The binder covers a surface made of three parts of its target, a cystatin domain-containing protein from Daphnia: the glycine-rich N-terminus, a largely nonpolar hairpin turn, and a neighboring loop.

Target sequence: MTGGISDNDEPATAEVQTLVEQVKDQITGKMNGTFEVFEAITFRSQVVAGRNYFVKIHVGNDKCIHARIYKNLQREVSVHSIQEDKTREDPITYF

The starting design is a minibinder of 65 residues: QEEEEELEEQLEFFEQNMMQVREFVKKPKKGPPMSDEDYEELEAMMEEFQAQYRKLKRKLKKLKQ

The structures and the effects of each substitution are computed, not measured. At the outset, binder helix 1 runs past target M1, the hairpin residues V48 and A49, and the loop residues L73 and Q74. Helix 2 lays M45 and F49 against the hairpin and pairs D38 with target R75. Each trial alters the best design so far, the incumbent, and is compared with it. Substitutions always refer to the binder.

Trial 1 makes F24Y/M45I, which pushes predicted binding downward. In the incumbent, binder F24 on helix 1 rests on target L73 and Q74, while M45 on helix 2 spans target V47, G50 and L73. The variant adds a ring hydroxyl and a branched side chain, but it cannot be placed reliably on the target, so contacts do not explain the loss. The starting design stays.

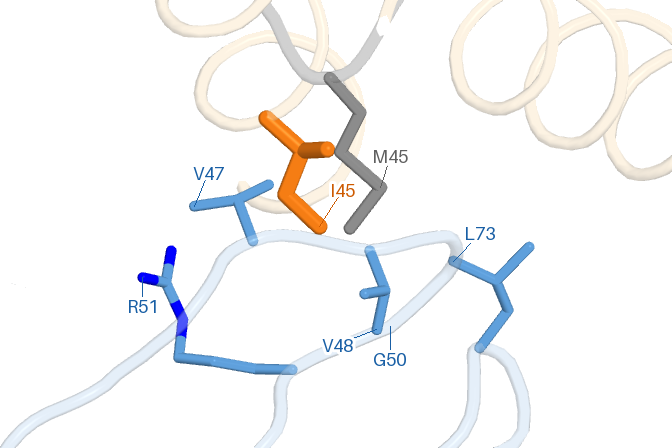
M45I beside target V47, G50 and L73, with the old side chain in gray, the new one in orange and target residues in blue. In every panel, a dashed line is a polar contact in that particular model; the discussion ignores those that don't recur across predictions.

Trial 2 makes A44Q/M45I/L56Y, all on helix 2, and the computed outcome is a gain. Binder I45 keeps target V47 and G50 but no longer reaches L73, while the new Q44 and Y56 graze target R51 and G3, respectively. Elsewhere, binder V21 shifts from target A49 to L73, binder Q10 hydrogen-bonds to the backbone of target G3, and binder E48 forms a salt bridge with target R51. The benefit may come from this resettling, though no single substitution can be credited. All three are carried forward.

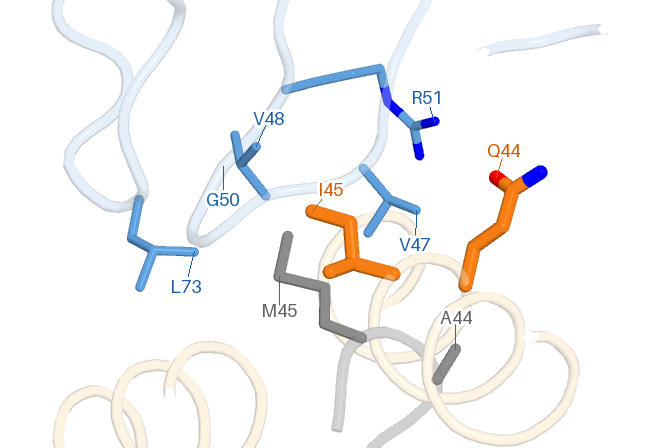
M45I and A44Q near target V47, G50, R51 and L73.

In trial 3, the binder carrying E9M/Q52N is predicted to associate on par with the incumbent. On helix 1, M9 lies against target M1, which the glutamate only brushed. On helix 2, the shorter N52 loosens the contact that glutamine made with target G4. The changes may offset each other, or neither may matter much, and neither is kept.

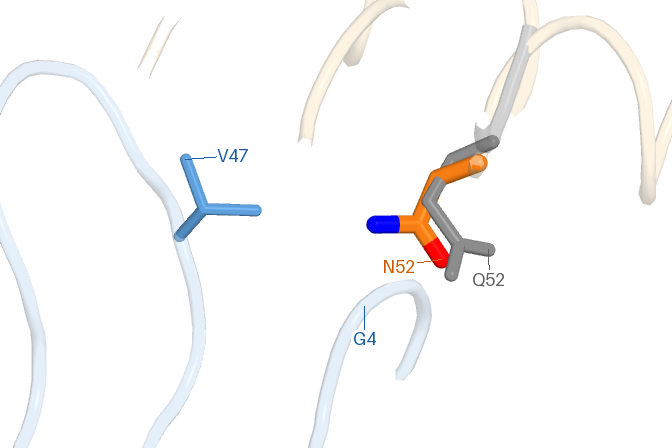
Q52N near target G4 and V47.

Trial 4 is F13L/N17Y/L42M. Predicted outcome: a large loss of affinity. In the incumbent, binder F13 covers target M1 and binder L42 just reaches target L73. Binder N17 sits against target V48 and hydrogen-bonds to the backbone of target A49. A bulky tyrosine is unlikely to reproduce that short polar link, but the variant has no dependable bound structure in which to check this.

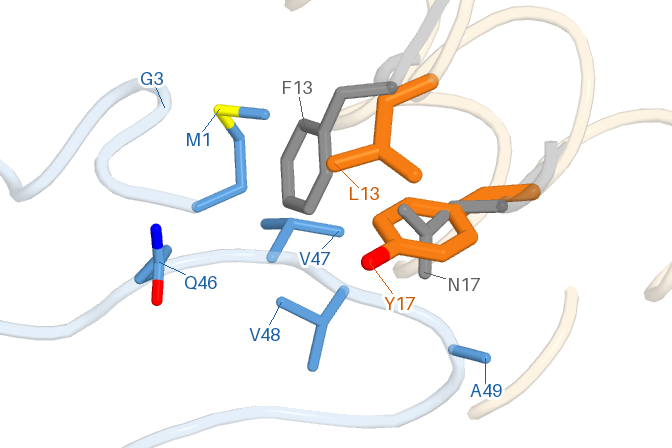
N17Y and F13L with target M1, V48 and A49.

Trial 5 makes D38K/E48D, which drives predicted binding sharply downward. Both helix 2 positions hold salt bridges in the incumbent, D38 with target R75 and E48 with target R51. Lysine brings a positive charge toward an arginine, and aspartate keeps its charge but shortens its reach. Either could break a bridge, although the variant's placement is too uncertain to tell.

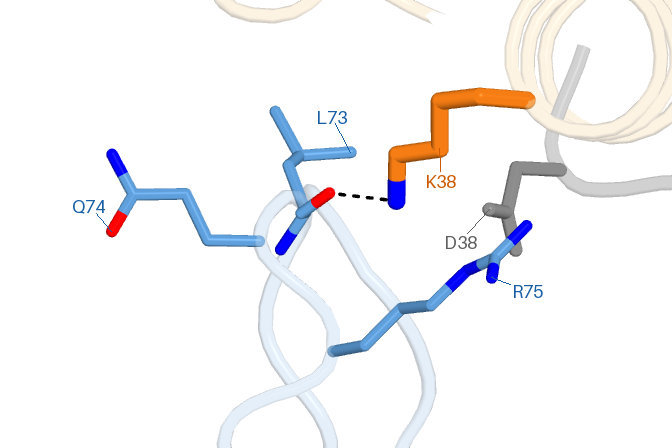
D38K beside target L73, Q74 and R75.

For trial 6, F14V/F49R, the computed outcome against the incumbent is a large loss. Binder F14 lies over target G3, where the absence of a side chain lets a ring approach the backbone, and binder F49 covers target V47 and V48. No convincing complex emerges for the variant. Valine probably offers too little surface, and arginine would be costly to bury against the target's valines.

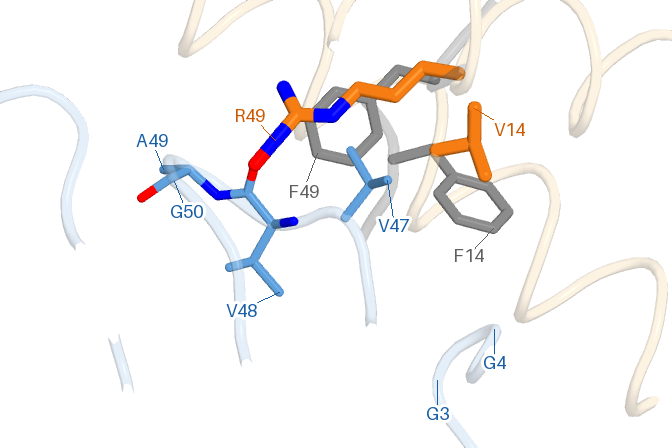
F49R and F14V with target G3, V47 and V48.

In trial 7, the binder carrying F24W/F49L is strongly favored over the incumbent in the prediction. Both positions keep their partners: W24 meets target L73 and Q74, and L49 meets target V47 and V48. On helix 1, F13 now also reaches target V48, and V21 regains target A49. The smaller leucine may let the hairpin settle between the helices, or the broader ring may fit the loop better. Both substitutions pass into the new incumbent.

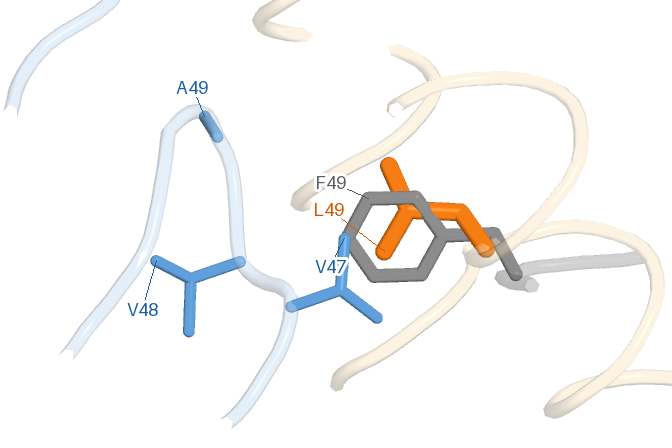
F49L against target V47, V48 and A49.

Trial 8 is E48H/L49E. Predicted outcome: a large loss of affinity. Histidine removes the negative charge that pairs with target R51, while glutamate puts a charge where leucine covered target V47 and V48. The variant finds no reliable binding position. A plausible reading is that these neighbors on helix 2 face different surroundings, so an acid suits one and not the other.

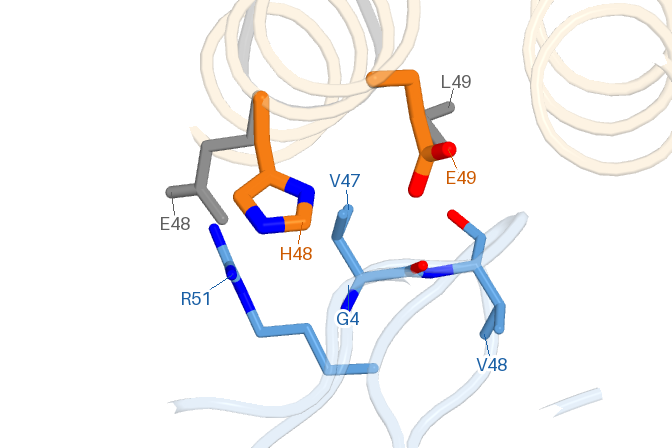
E48H and L49E, laid onto the earlier design's pose, near target V47, V48 and R51.

Trial 9 makes N17D/E41K/L49K, which sends modelled binding steeply downward. Aspartate lacks the hydrogen-bond donor of binder N17, which engages the backbone of target A49. Lysine replaces both an acid at the fringe of target R51 and R75 and the leucine on the target's valines. Each could plausibly hurt, but without a trustworthy complex these remain inferences.

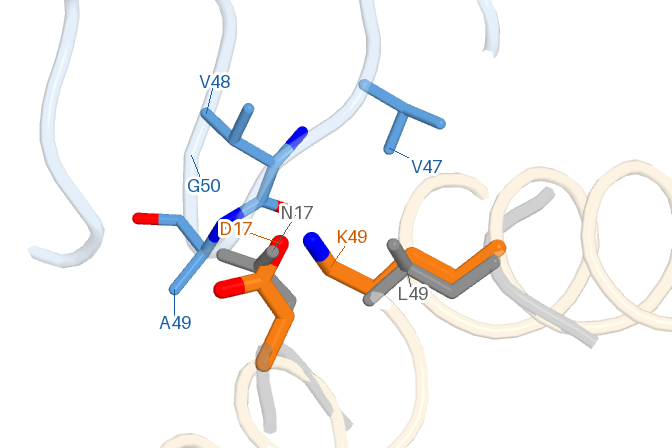
N17D and L49K, laid onto the earlier design's pose, near target V47, V48 and A49.

For trial 10, Q10E/W24Y, the computed outcome is a gain. Binder E10 retains the glutamine's contacts with target M1, T2 and G3 and adds a hydrogen bond to the T2 backbone. A carboxylate is well suited to such exposed backbone NH groups. Binder Y24 takes over the tryptophan's place on target L73 and Q74.

Other binder residues also close on the N-terminus: E6 bonds to the backbone of target M1, F13 reaches target G3, and Y56 bonds to target T2. This apparently outweighs the withdrawal of binder I45 from target V47 and G50, and of binder Q52 from target G4. Both substitutions are kept. Y24 and I45, disfavored together in trial 1, now coexist, which suggests that their effect depends on the surrounding sequence.

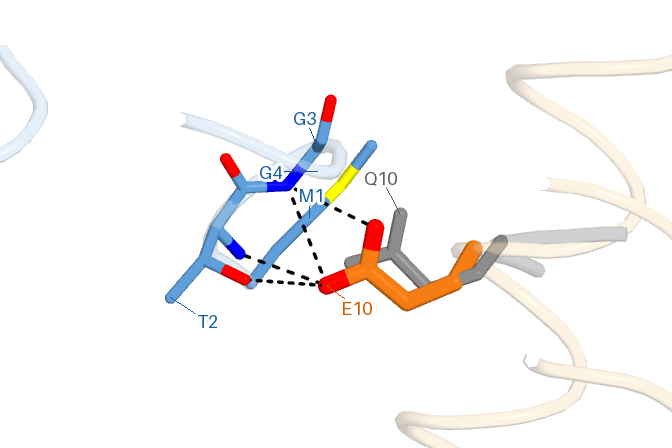
Q10E beside target M1, T2 and G3.

In trial 11, the binder carrying E10M/N17F/Q20V is predicted to be strongly disfavored relative to the incumbent. All three nonpolar side chains touch the target: M10 at target M1 and G3, F17 at target M1, V48 and A49, and V20 at target A49. However, the hydrogen bonds from positions 10 and 17 disappear. Nonpolar contact seems a poor replacement for pairing with the target's backbone.

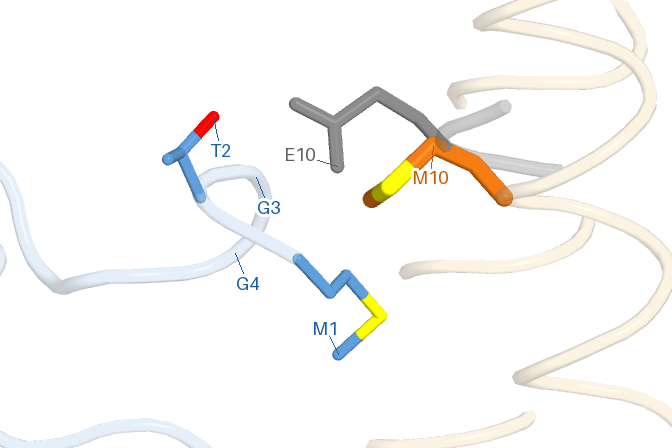
E10M beside target M1, T2 and G3.

Trial 12 is F13M/F14S. Predicted outcome: a loss of affinity. Binder F13 spreads across target M1, G3 and V48, whereas methionine only skims M1. Serine at position 14 loses hold of target G3. Binder I45 recovers its contacts with the hairpin, but that appears not to compensate for removing the flat aromatic surfaces from helix 1.

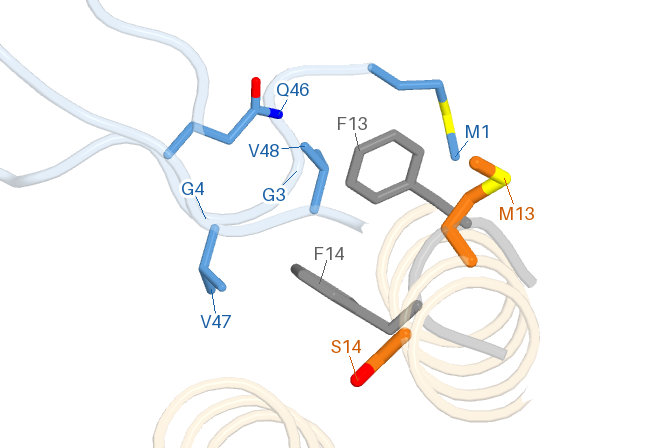
F13M and F14S with target M1, G3 and V48.

Trial 13 makes E48Q/Y56L, which pushes expected binding downward. Binder Q48 still lies on target V47, but its link to target R51 becomes a hydrogen bond without charge pairing. Leucine at position 56 has no hydroxyl to offer target T2, and binder E10 also loses a bond to that threonine. The cost could arise at either site.

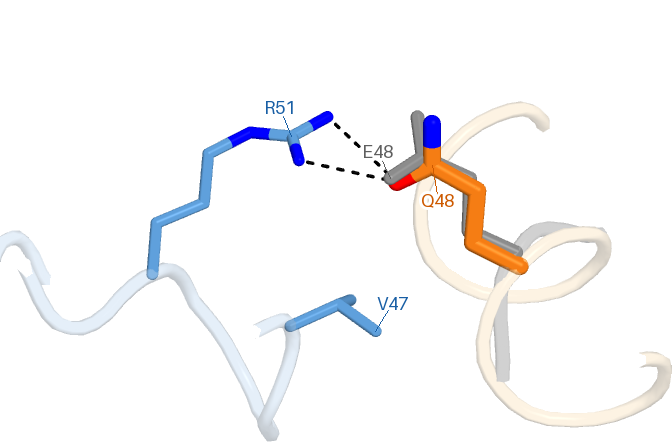
E48Q with target V47 and R51.

For trial 14, N17D/V21A, the modelled outcome is a loss. Binder D17 stays against the hairpin but makes no hydrogen bond to the backbone of target A49, consistent with a need for asparagine's amide donor. The small A21 gives up target A49 and scarcely reaches L73. Binder E41 gains a salt bridge with target K71, but also comes near the like-charged target E15.

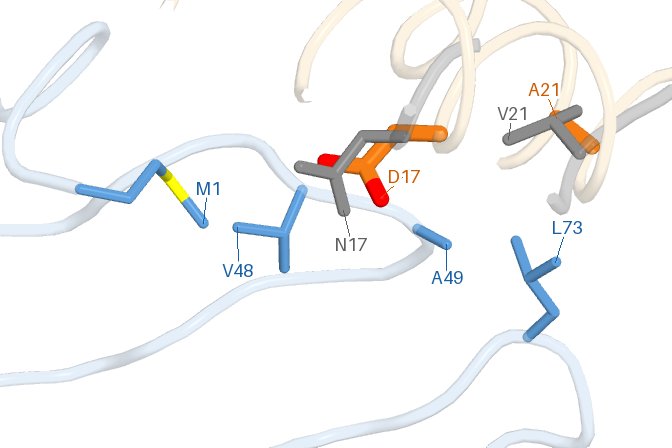
N17D and V21A near target V48, A49 and L73.

In trial 15, the binder carrying F14Q/L49M is computed to associate far less favorably than the incumbent. Binder Q14 has no lasting contact with target G3, and binder M49 keeps target V47 but loses V48. The backbone hydrogen bond from binder N17 goes too. Shape may therefore matter at position 49 along with hydrophobicity, although losing the F14 ring could account for much of the result.

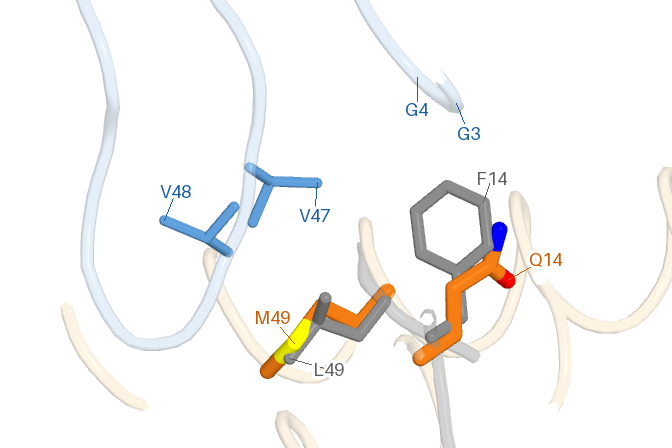
L49M and F14Q with target G3, V47 and V48.

Trial 16 is E10R/N17R. Predicted outcome: a large loss of affinity. Binder R10 still hydrogen-bonds to target T2, but no longer to the backbone of T2 or G3. Binder R17 touches target V48 without bonding to A49. Arginine cannot stand in for glutamate as an acceptor, and it is probably too long to donate where asparagine does.

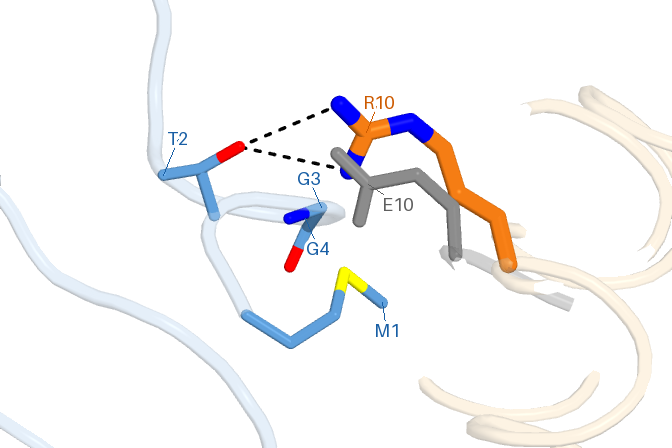
E10R beside target M1, T2 and G3.

Trial 17 makes V21A/Y24H/E41K, which pushes predicted binding far downward. Binder H24 preserves the contacts with target L73 and Q74, but binder A21 only brushes target A49 and L73. Binder K41 forfeits the salt bridge that E41 makes with target R75 in the incumbent. Thinner packing and the reversed charge are the likeliest causes.

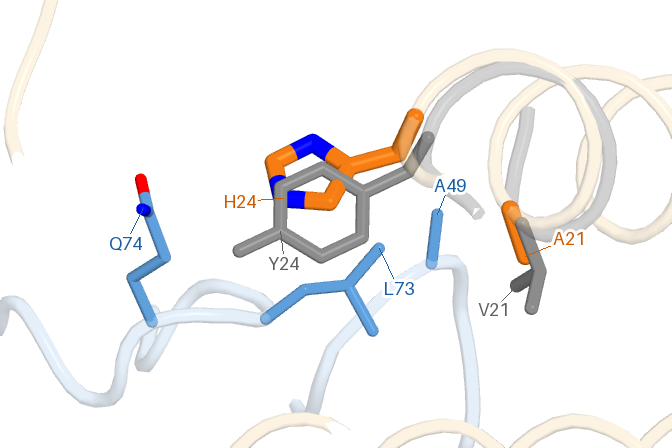
Y24H and V21A near target A49, L73 and Q74.

The best design overall is the one from trial 10: QEEEEELEEELEFFEQNMMQVREYVKKPKKGPPMSDEDYEELEQIMEELQAQYRKYKRKLKKLKQ

It differs from the start by Q10E/F24Y/A44Q/M45I/F49L/L56Y. Its interface is modelled with confidence, and its predicted binding is far better than that of the starting design.

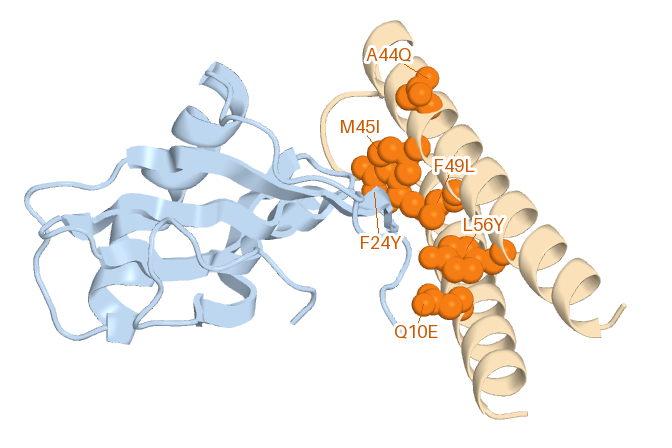
The final complex, with the target in pale blue, the binder in pale orange and the side chains that differ from the start as orange spheres.

Against this target, the predictions favor a nonpolar center flanked by well-placed polar groups. At the hairpin, they favor leucine at binder position 49 over target V47 and V48, and asparagine at position 17 to bond with the backbone of target A49. Valine at position 21 bridges to target L73, and an aromatic ring at position 24 covers target L73 and Q74. At the target's N-terminus, the favored binder offers hydrogen bonds from E6, E10 and Y56, together with the flat rings of F13 and F14. Along helix 2, acids at positions 38 and 41 meet target R75, and glutamate at position 48 meets target R51.

Because the substitutions come in groups, these preferences are inferred, and they are firmest where several trials agree. The predictions argue against putting a charge at binder position 49, replacing N17, removing the rings at 13 and 14, shrinking V21, trading E10 for a nonpolar or basic side chain, or facing the target's arginines with lysine.